Biochemist: What surface does this minibinder cover on its target, a bacterial glutaredoxin?

The target sequence is: MAKVEIYTWQYCPFCIRAKALLDLKKIDYDEYPIDGNQAEREKMSIRAKGKTTVPQIFINNQSVGGCDELYALEESNQLDNLINQNK

The 65-residue starting binder is: MTPEQRELLWKAIESQVEQIRQDPHPPTTEERIVEMHREFAASQGVTLPAYMERELRRLLRAARQ

Computed backbone of the complex, before any changes:
Amino acid sequence: MAKVEIYTWQYCPFCIRAKALLDLKKIDYDEYPIDGNQAEREKMSIRAKGKTTVPQIFINNQSVGGCDELYALEESNQLDNLINQNK
Amino acid sequence: MTPEQRELLWKAIESQVEQIRQDPHPPTTEERIVEMHREFAASQGVTLPAYMERELRRLLRAARQ
Repeated sequence: MAKVEIYTWQYCPFCIRAKALLDLKKIDYDEYPIDGNQAEREKMSIRAKGKTTVPQIFINNQSVGGCDELYALEESNQLDNLINQNK
Repeated sequence: MTPEQRELLWKAIESQVEQIRQDPHPPTTEERIVEMHREFAASQGVTLPAYMERELRRLLRAARQ
């Protein structure tokens, strides 16, 4: 089973849309709501290779990017491969 | 539009503007942000009102200065 993590702000439309895809596909994920938490935002940015916006999504500790990147993986039929990939 | 739907759209706008104020991000264009808020409204069963779109654009521009 893949480890899926998403960093979010409450009421961020990109975050809400990304979670909607994960929910639709029945993918379990850990959500890290980091509103107003600069230290957590810095931790996210280090993992995301300098990206500072939310959402940031990680699958098996690999940076996927944000909402648009997640949807692109689904539209190209790659998301299930990442979710089912053994590390 | 119900009052709950209208409040949700405003909360989303406020969240987006605050993110830009704290750390403006050059890859995300104003037009992409506006498109996302239109899509978000549609996902809630409503159309983003023109006055909210105008205010979103105004606030984003002010936040980047």

Structural biologist: It covers a largely nonpolar patch where the target's loop residues W9, Y11 and C12 lead into a helix bearing P13, F14 and I16. Around it lie target R17, R41, D68 and the loop from T52 to V54. The binder meets this surface with its first two helices and the loop between them. Every structure here is a prediction, and every binding outcome is inferred from those structures rather than measured.

Biochemist: How would M36→Y, in the binder's second helix, change its engagement with the target?

Structural biologist: It weakens predicted engagement. The methionine lies against target P13, F14 and R17, and a rigid ring may be too bulky there. The mutant cannot be placed reliably, so its contacts are unknown. The starting design remains the baseline, meaning the best design so far.

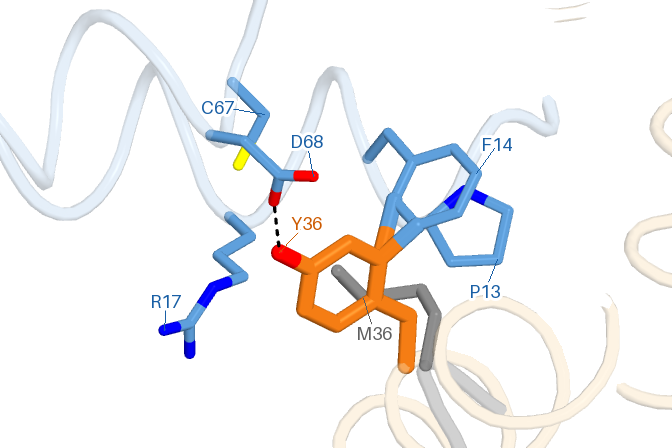
Binder M36→Y near target P13, F14 and R17, with the old side chain gray, the new one orange and target residues blue. Only one of the repeated predictions is pictured each time, with dashes for its possible hydrogen bonds; the description keeps to bonds found in a majority of the models.

Biochemist: Tell me whether Q19→F in the first helix, together with I33→Y in the second, raises binding.

Structural biologist: It doesn't; it lowers predicted binding. Binder Q19 rests against target W9 and T53 and hydrogen-bonds to the V54 backbone, while binder I33 grazes target F14. Phenylalanine cannot make that bond, but the mutant has no dependable bound arrangement, and either substitution could be responsible.

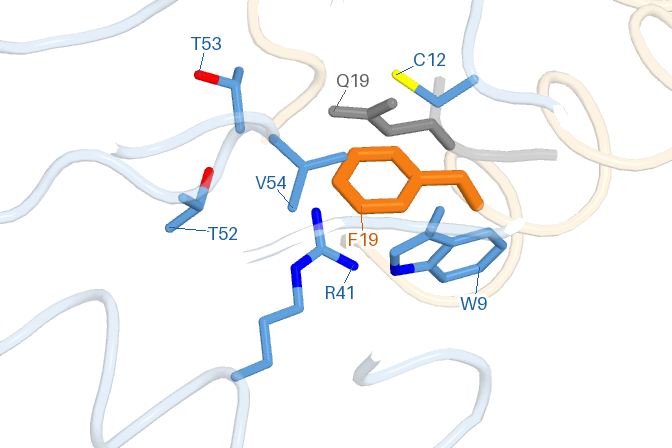
Binder Q19→F among target W9, T53 and V54.

Biochemist: With A12→M and Q16→M in the first helix, would you call the result a stronger or weaker binder?

Structural biologist: Stronger, as modelled. Binder A12 reaches only target P13, whereas M12 spreads across Y11, C12, P13 and I16. Binder M16 settles onto target P13 and F14, which the glutamine only skims. Binder S15 gains a hydrogen bond to the target Y11 backbone, though binder K11 loses its bond to that tyrosine and binder F40 leaves target P13. The pair probably helps by burying more nonpolar surface, and both substitutions enter the baseline.

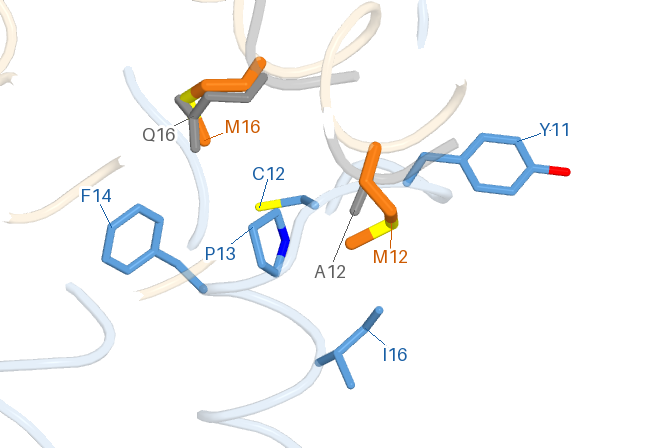
Binder A12→M and Q16→M beside target Y11, C12, P13, F14 and I16.

Biochemist: Is the M36→A mutant an improvement over that baseline?

Structural biologist: No, it's predicted to be on par. Alanine keeps contact with target P13 and F14 and gives up R17, suggesting that methionine's extra reach adds little. The baseline keeps M36.

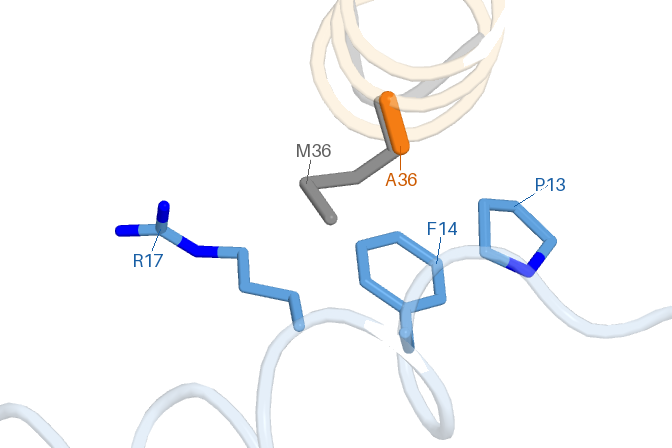
Binder M36→A with target P13, F14 and R17.

Biochemist: Suppose Q19→H and R32→N were introduced. What would happen to binding?

Structural biologist: It is expected to weaken. Histidine preserves the glutamine's contacts, including the bond to target V54, and adds target F14. In the second helix, however, binder R32 leans on target F14 and forms a salt bridge with D68, while asparagine merely brushes target R17. Binder D23 also loses its hydrogen bond to target T52. The missing salt bridge is a plausible cause, though this pair does not isolate it.

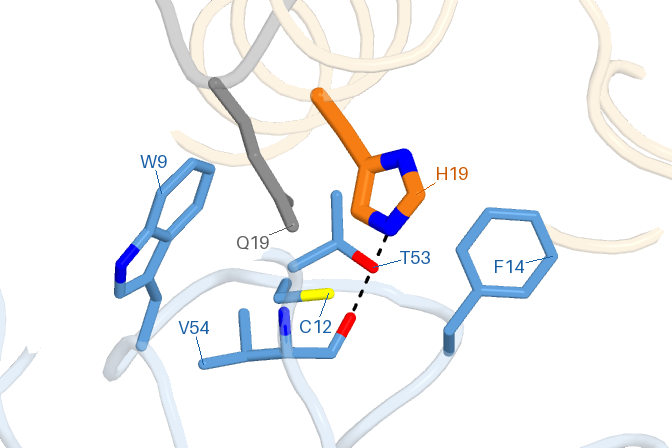
Binder Q19→H near target W9, F14, T53 and V54.

Biochemist: How would H37→F, in the second helix, change engagement?

Structural biologist: It strengthens computed engagement, and F37 joins the baseline. Both rings sit against target P13, but the less polar phenylalanine may better suit proline's hydrocarbon ring. Meanwhile, binder S15 shifts its hydrogen bond from the backbone of target Y11 to that of C12, and binder M12 loses touch with that cysteine.

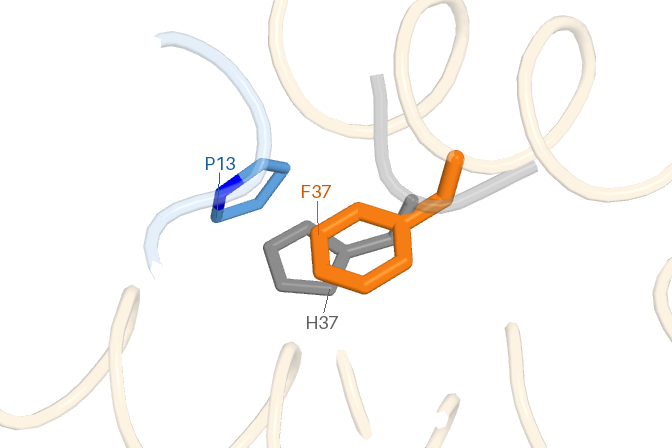
Binder H37→F beside target P13.

Biochemist: Does K11→Y, in the first helix, raise binding?

Structural biologist: It doesn't; predicted binding falls. The binder's lysine lies along target Y11, and so does the tyrosine that replaces it. The contacts do not explain the loss.

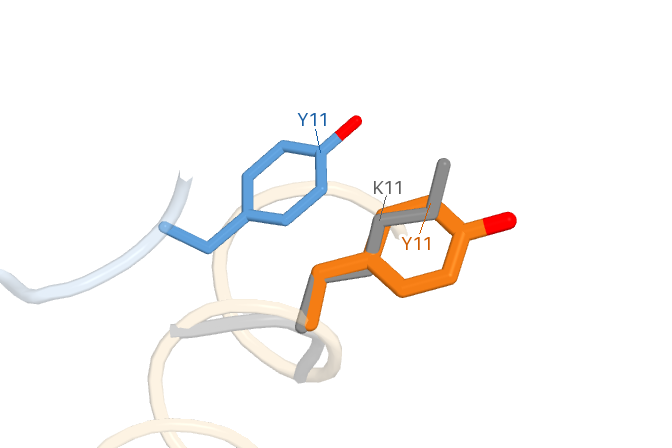
Binder K11→Y next to the target's own Y11.

Biochemist: If K11→Q and S15→V were made together, would the binder be stronger or weaker?

Structural biologist: Weaker, by prediction. The glutamine stays against target Y11 and adds a hydrogen bond to it. Valine touches target Y11, C12 and P13, but lacks the hydroxyl that bonds serine to the C12 backbone. Farther along the first helix, binder E18, Q19 and Q22 lose packing against target W9, T53 and R41, respectively. The branched valine may nudge the helix out of place, though the glutamine could contribute too.

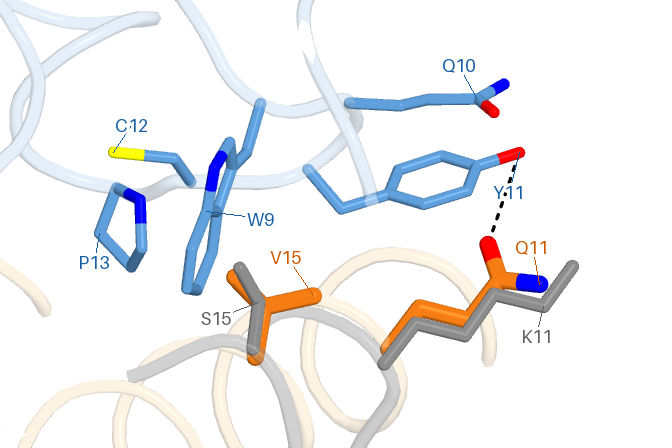
Binder S15→V and K11→Q near target W9, Y11, C12 and P13.

Biochemist: Is M12→K an improvement over the baseline?

Structural biologist: No, it's a large predicted step backward. Binder M12 nestles among target Y11, P13 and I16. Lysine is similarly long but charged, which is probably costly in such a nonpolar spot. No trustworthy placement emerges for this mutant.

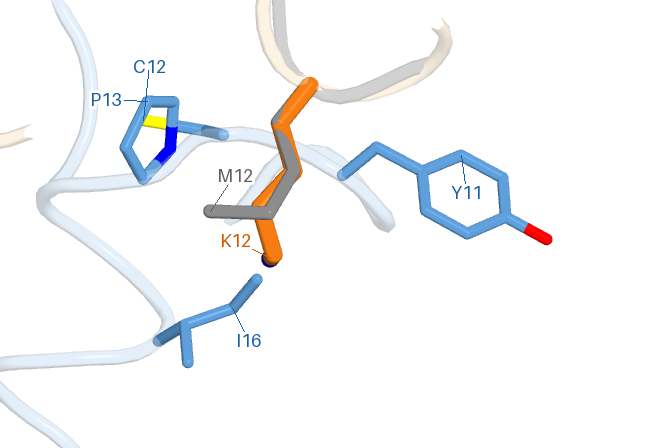
Binder M12→K, overlaid on the earlier design's pose, with target Y11, C12, P13 and I16.

Biochemist: Suppose S15→L were introduced. What would happen?

Structural biologist: Modelled binding weakens sharply. The small serine fits against target Y11 while bonding to the C12 backbone. Leucine cannot form that bond and probably needs more room than is available, although the mutant's position is too uncertain to show this.

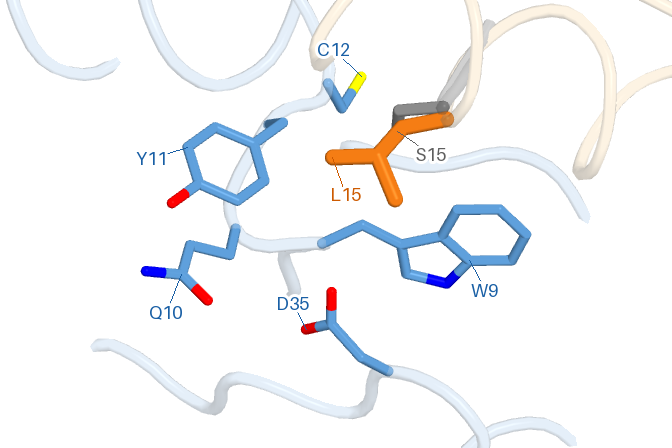
Binder S15→L, overlaid on the earlier design's pose, near target W9, Y11 and C12.

Biochemist: How would F37→M change engagement?

Structural biologist: It weakens engagement in the prediction. Phenylalanine rests on target P13, whereas methionine hardly reaches it. Binder M12 regains target C12, and binder S15 bonds to the target Y11 backbone again instead of C12. A flat ring seems to cover the proline better than a flexible chain, and F37 stays.

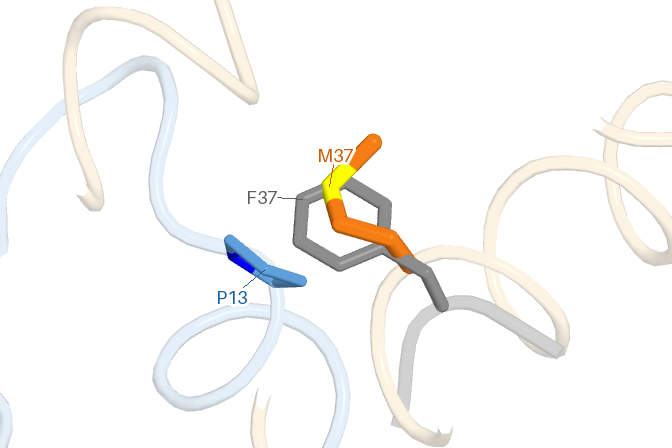
Binder F37→M beside target P13.

Biochemist: Tell me whether K11→V with M12→L raises binding.

Structural biologist: It doesn't; it greatly lowers predicted binding. Both original residues contact target Y11, with the methionine extending to P13 and I16. The mutant's contacts cannot be read with confidence. Shorter, branched side chains may follow this surface poorly, but their effects cannot be separated.

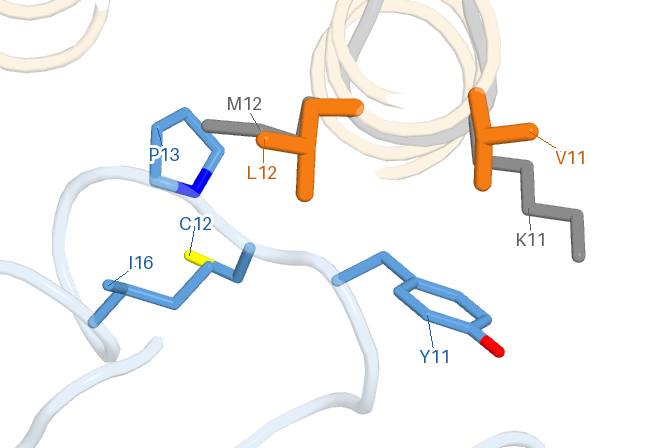
Binder M12→L and K11→V with target Y11, C12, P13 and I16.

Biochemist: With P26→N in the binder's connecting loop, would you call the result stronger or weaker?

Structural biologist: Much stronger, as predicted, and N26 enters the baseline. Either residue only grazes target T53, so direct contact does not explain it. Nearby, binder D23 gains a salt bridge with target R41, and binder P27 comes to rest on T53. Binder Q19 trades target T53 and its V54 hydrogen bond for contact with C12, while binder Q22 loses its bond to R41. Removing proline's backbone constraint may let the loop settle more favorably.

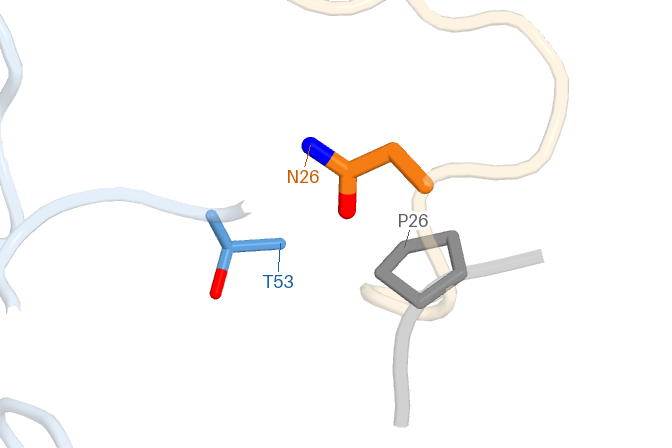
Binder P26→N near target T53.

Biochemist: Is I33→A an improvement over this baseline?

Structural biologist: No, it's a computed step backward. In this baseline, binder I33 sits against target F14, whereas alanine makes no lasting contact. The binder loop also loses its salt bridge to target R41 and P27's contact with target T53, although binder E39 pairs with target R17. Isoleucine may both cover F14 and support the loop.

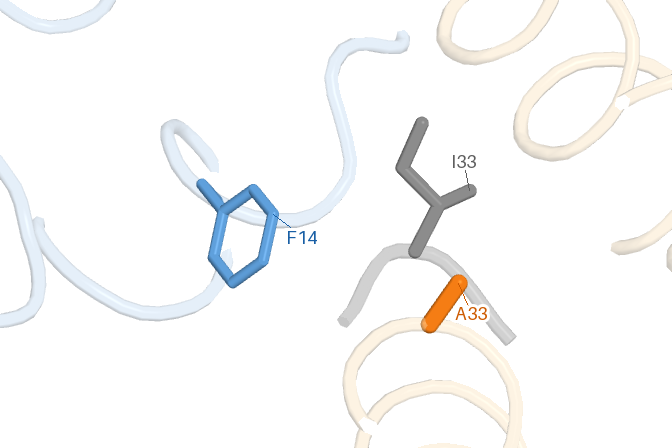
Binder I33→A beside target F14.

Biochemist: Suppose M12→V were introduced. What would happen to binding?

Structural biologist: It is predicted to weaken greatly. Valine retains target Y11 and P13 but falls short of I16. Binder S15 switches its bond back to the target Y11 backbone, and binder D23 loses its salt bridge with target R41. Methionine's long, unbranched, nonpolar chain appears to be what suits this site.

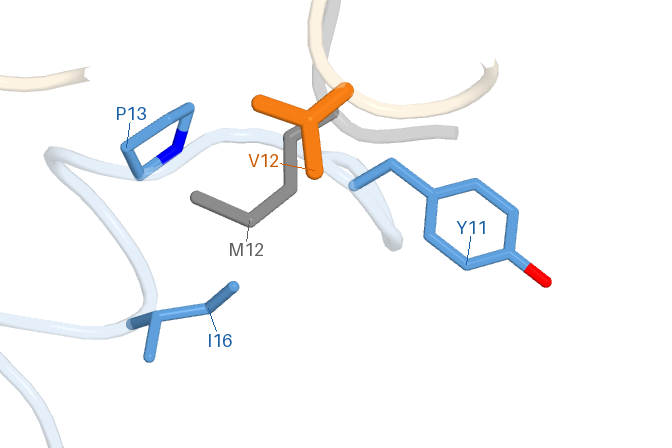
Binder M12→V with target Y11, P13 and I16.

Biochemist: How would E18→D in the first helix, with R32→V in the second, change engagement?

Structural biologist: It weakens modelled engagement severely. Binder E18 lies against target W9, which the shorter aspartate scarcely reaches. Valine keeps the arginine's contact with target F14 but cannot pair with D68. Binder D23 also loses its links to target R41 and T52. Lost reach and lost charge pairing could both matter, and neither substitution can be singled out.

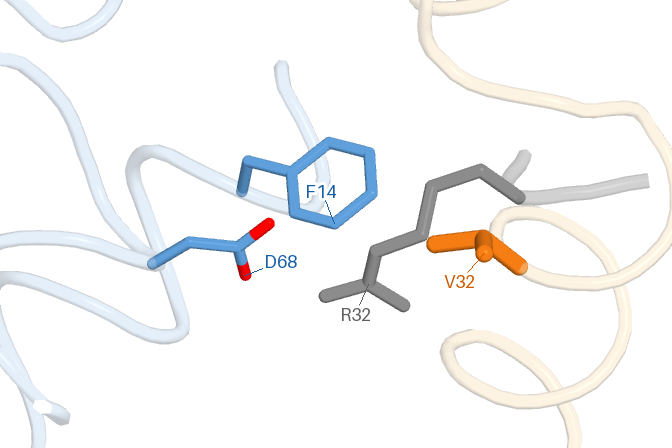
Binder R32→V near target F14 and D68.

Biochemist: Which design comes out best overall?

Structural biologist: The one carrying A12→M, Q16→M, P26→N and H37→F. It is predicted to bind far better than the starting design, with a confidently modelled interface.

Its sequence is: MTPEQRELLWKMIESMVEQIRQDPHNPTTEERIVEMFREFAASQGVTLPAYMERELRRLLRAARQ

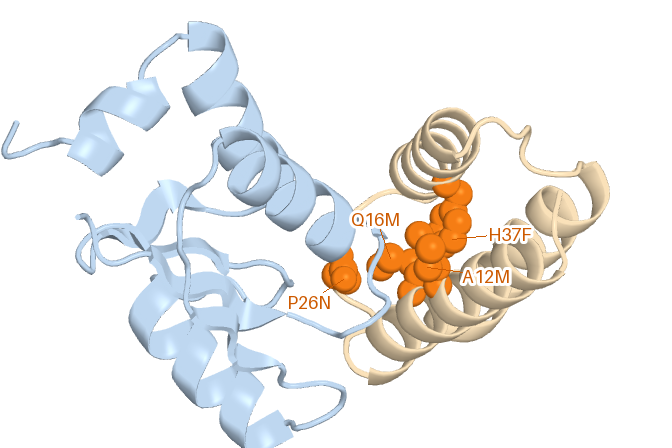
The final complex, with the target pale blue, the binder pale orange and the side chains that differ from the start shown as orange spheres.

Biochemist: So what does this target want from a binder?

Structural biologist: The predictions favor close nonpolar coverage of target Y11, P13, F14 and I16. On the binder, that means methionine at 12, introduced alongside M16, plus isoleucine at 33 and a nonpolar ring at 37. Binder position 15 appears to need a small hydrogen-bonding residue, while 36 accepts methionine or alanine.

Around that core, the favored design keeps binder E18, Q19 and Q22 against target W9, and pairs binder R32 with target D68 and binder D23 with target R41. The latter pairing appears when asparagine replaces the binder's proline at 26.

The predictions argue against charge or short branched chains at binder position 12, bulk at 15, and tyrosine at 11 or 36. They also favor judging the interface as a whole, since a substitution can add local contacts in a poorer design, or add none in a much better one.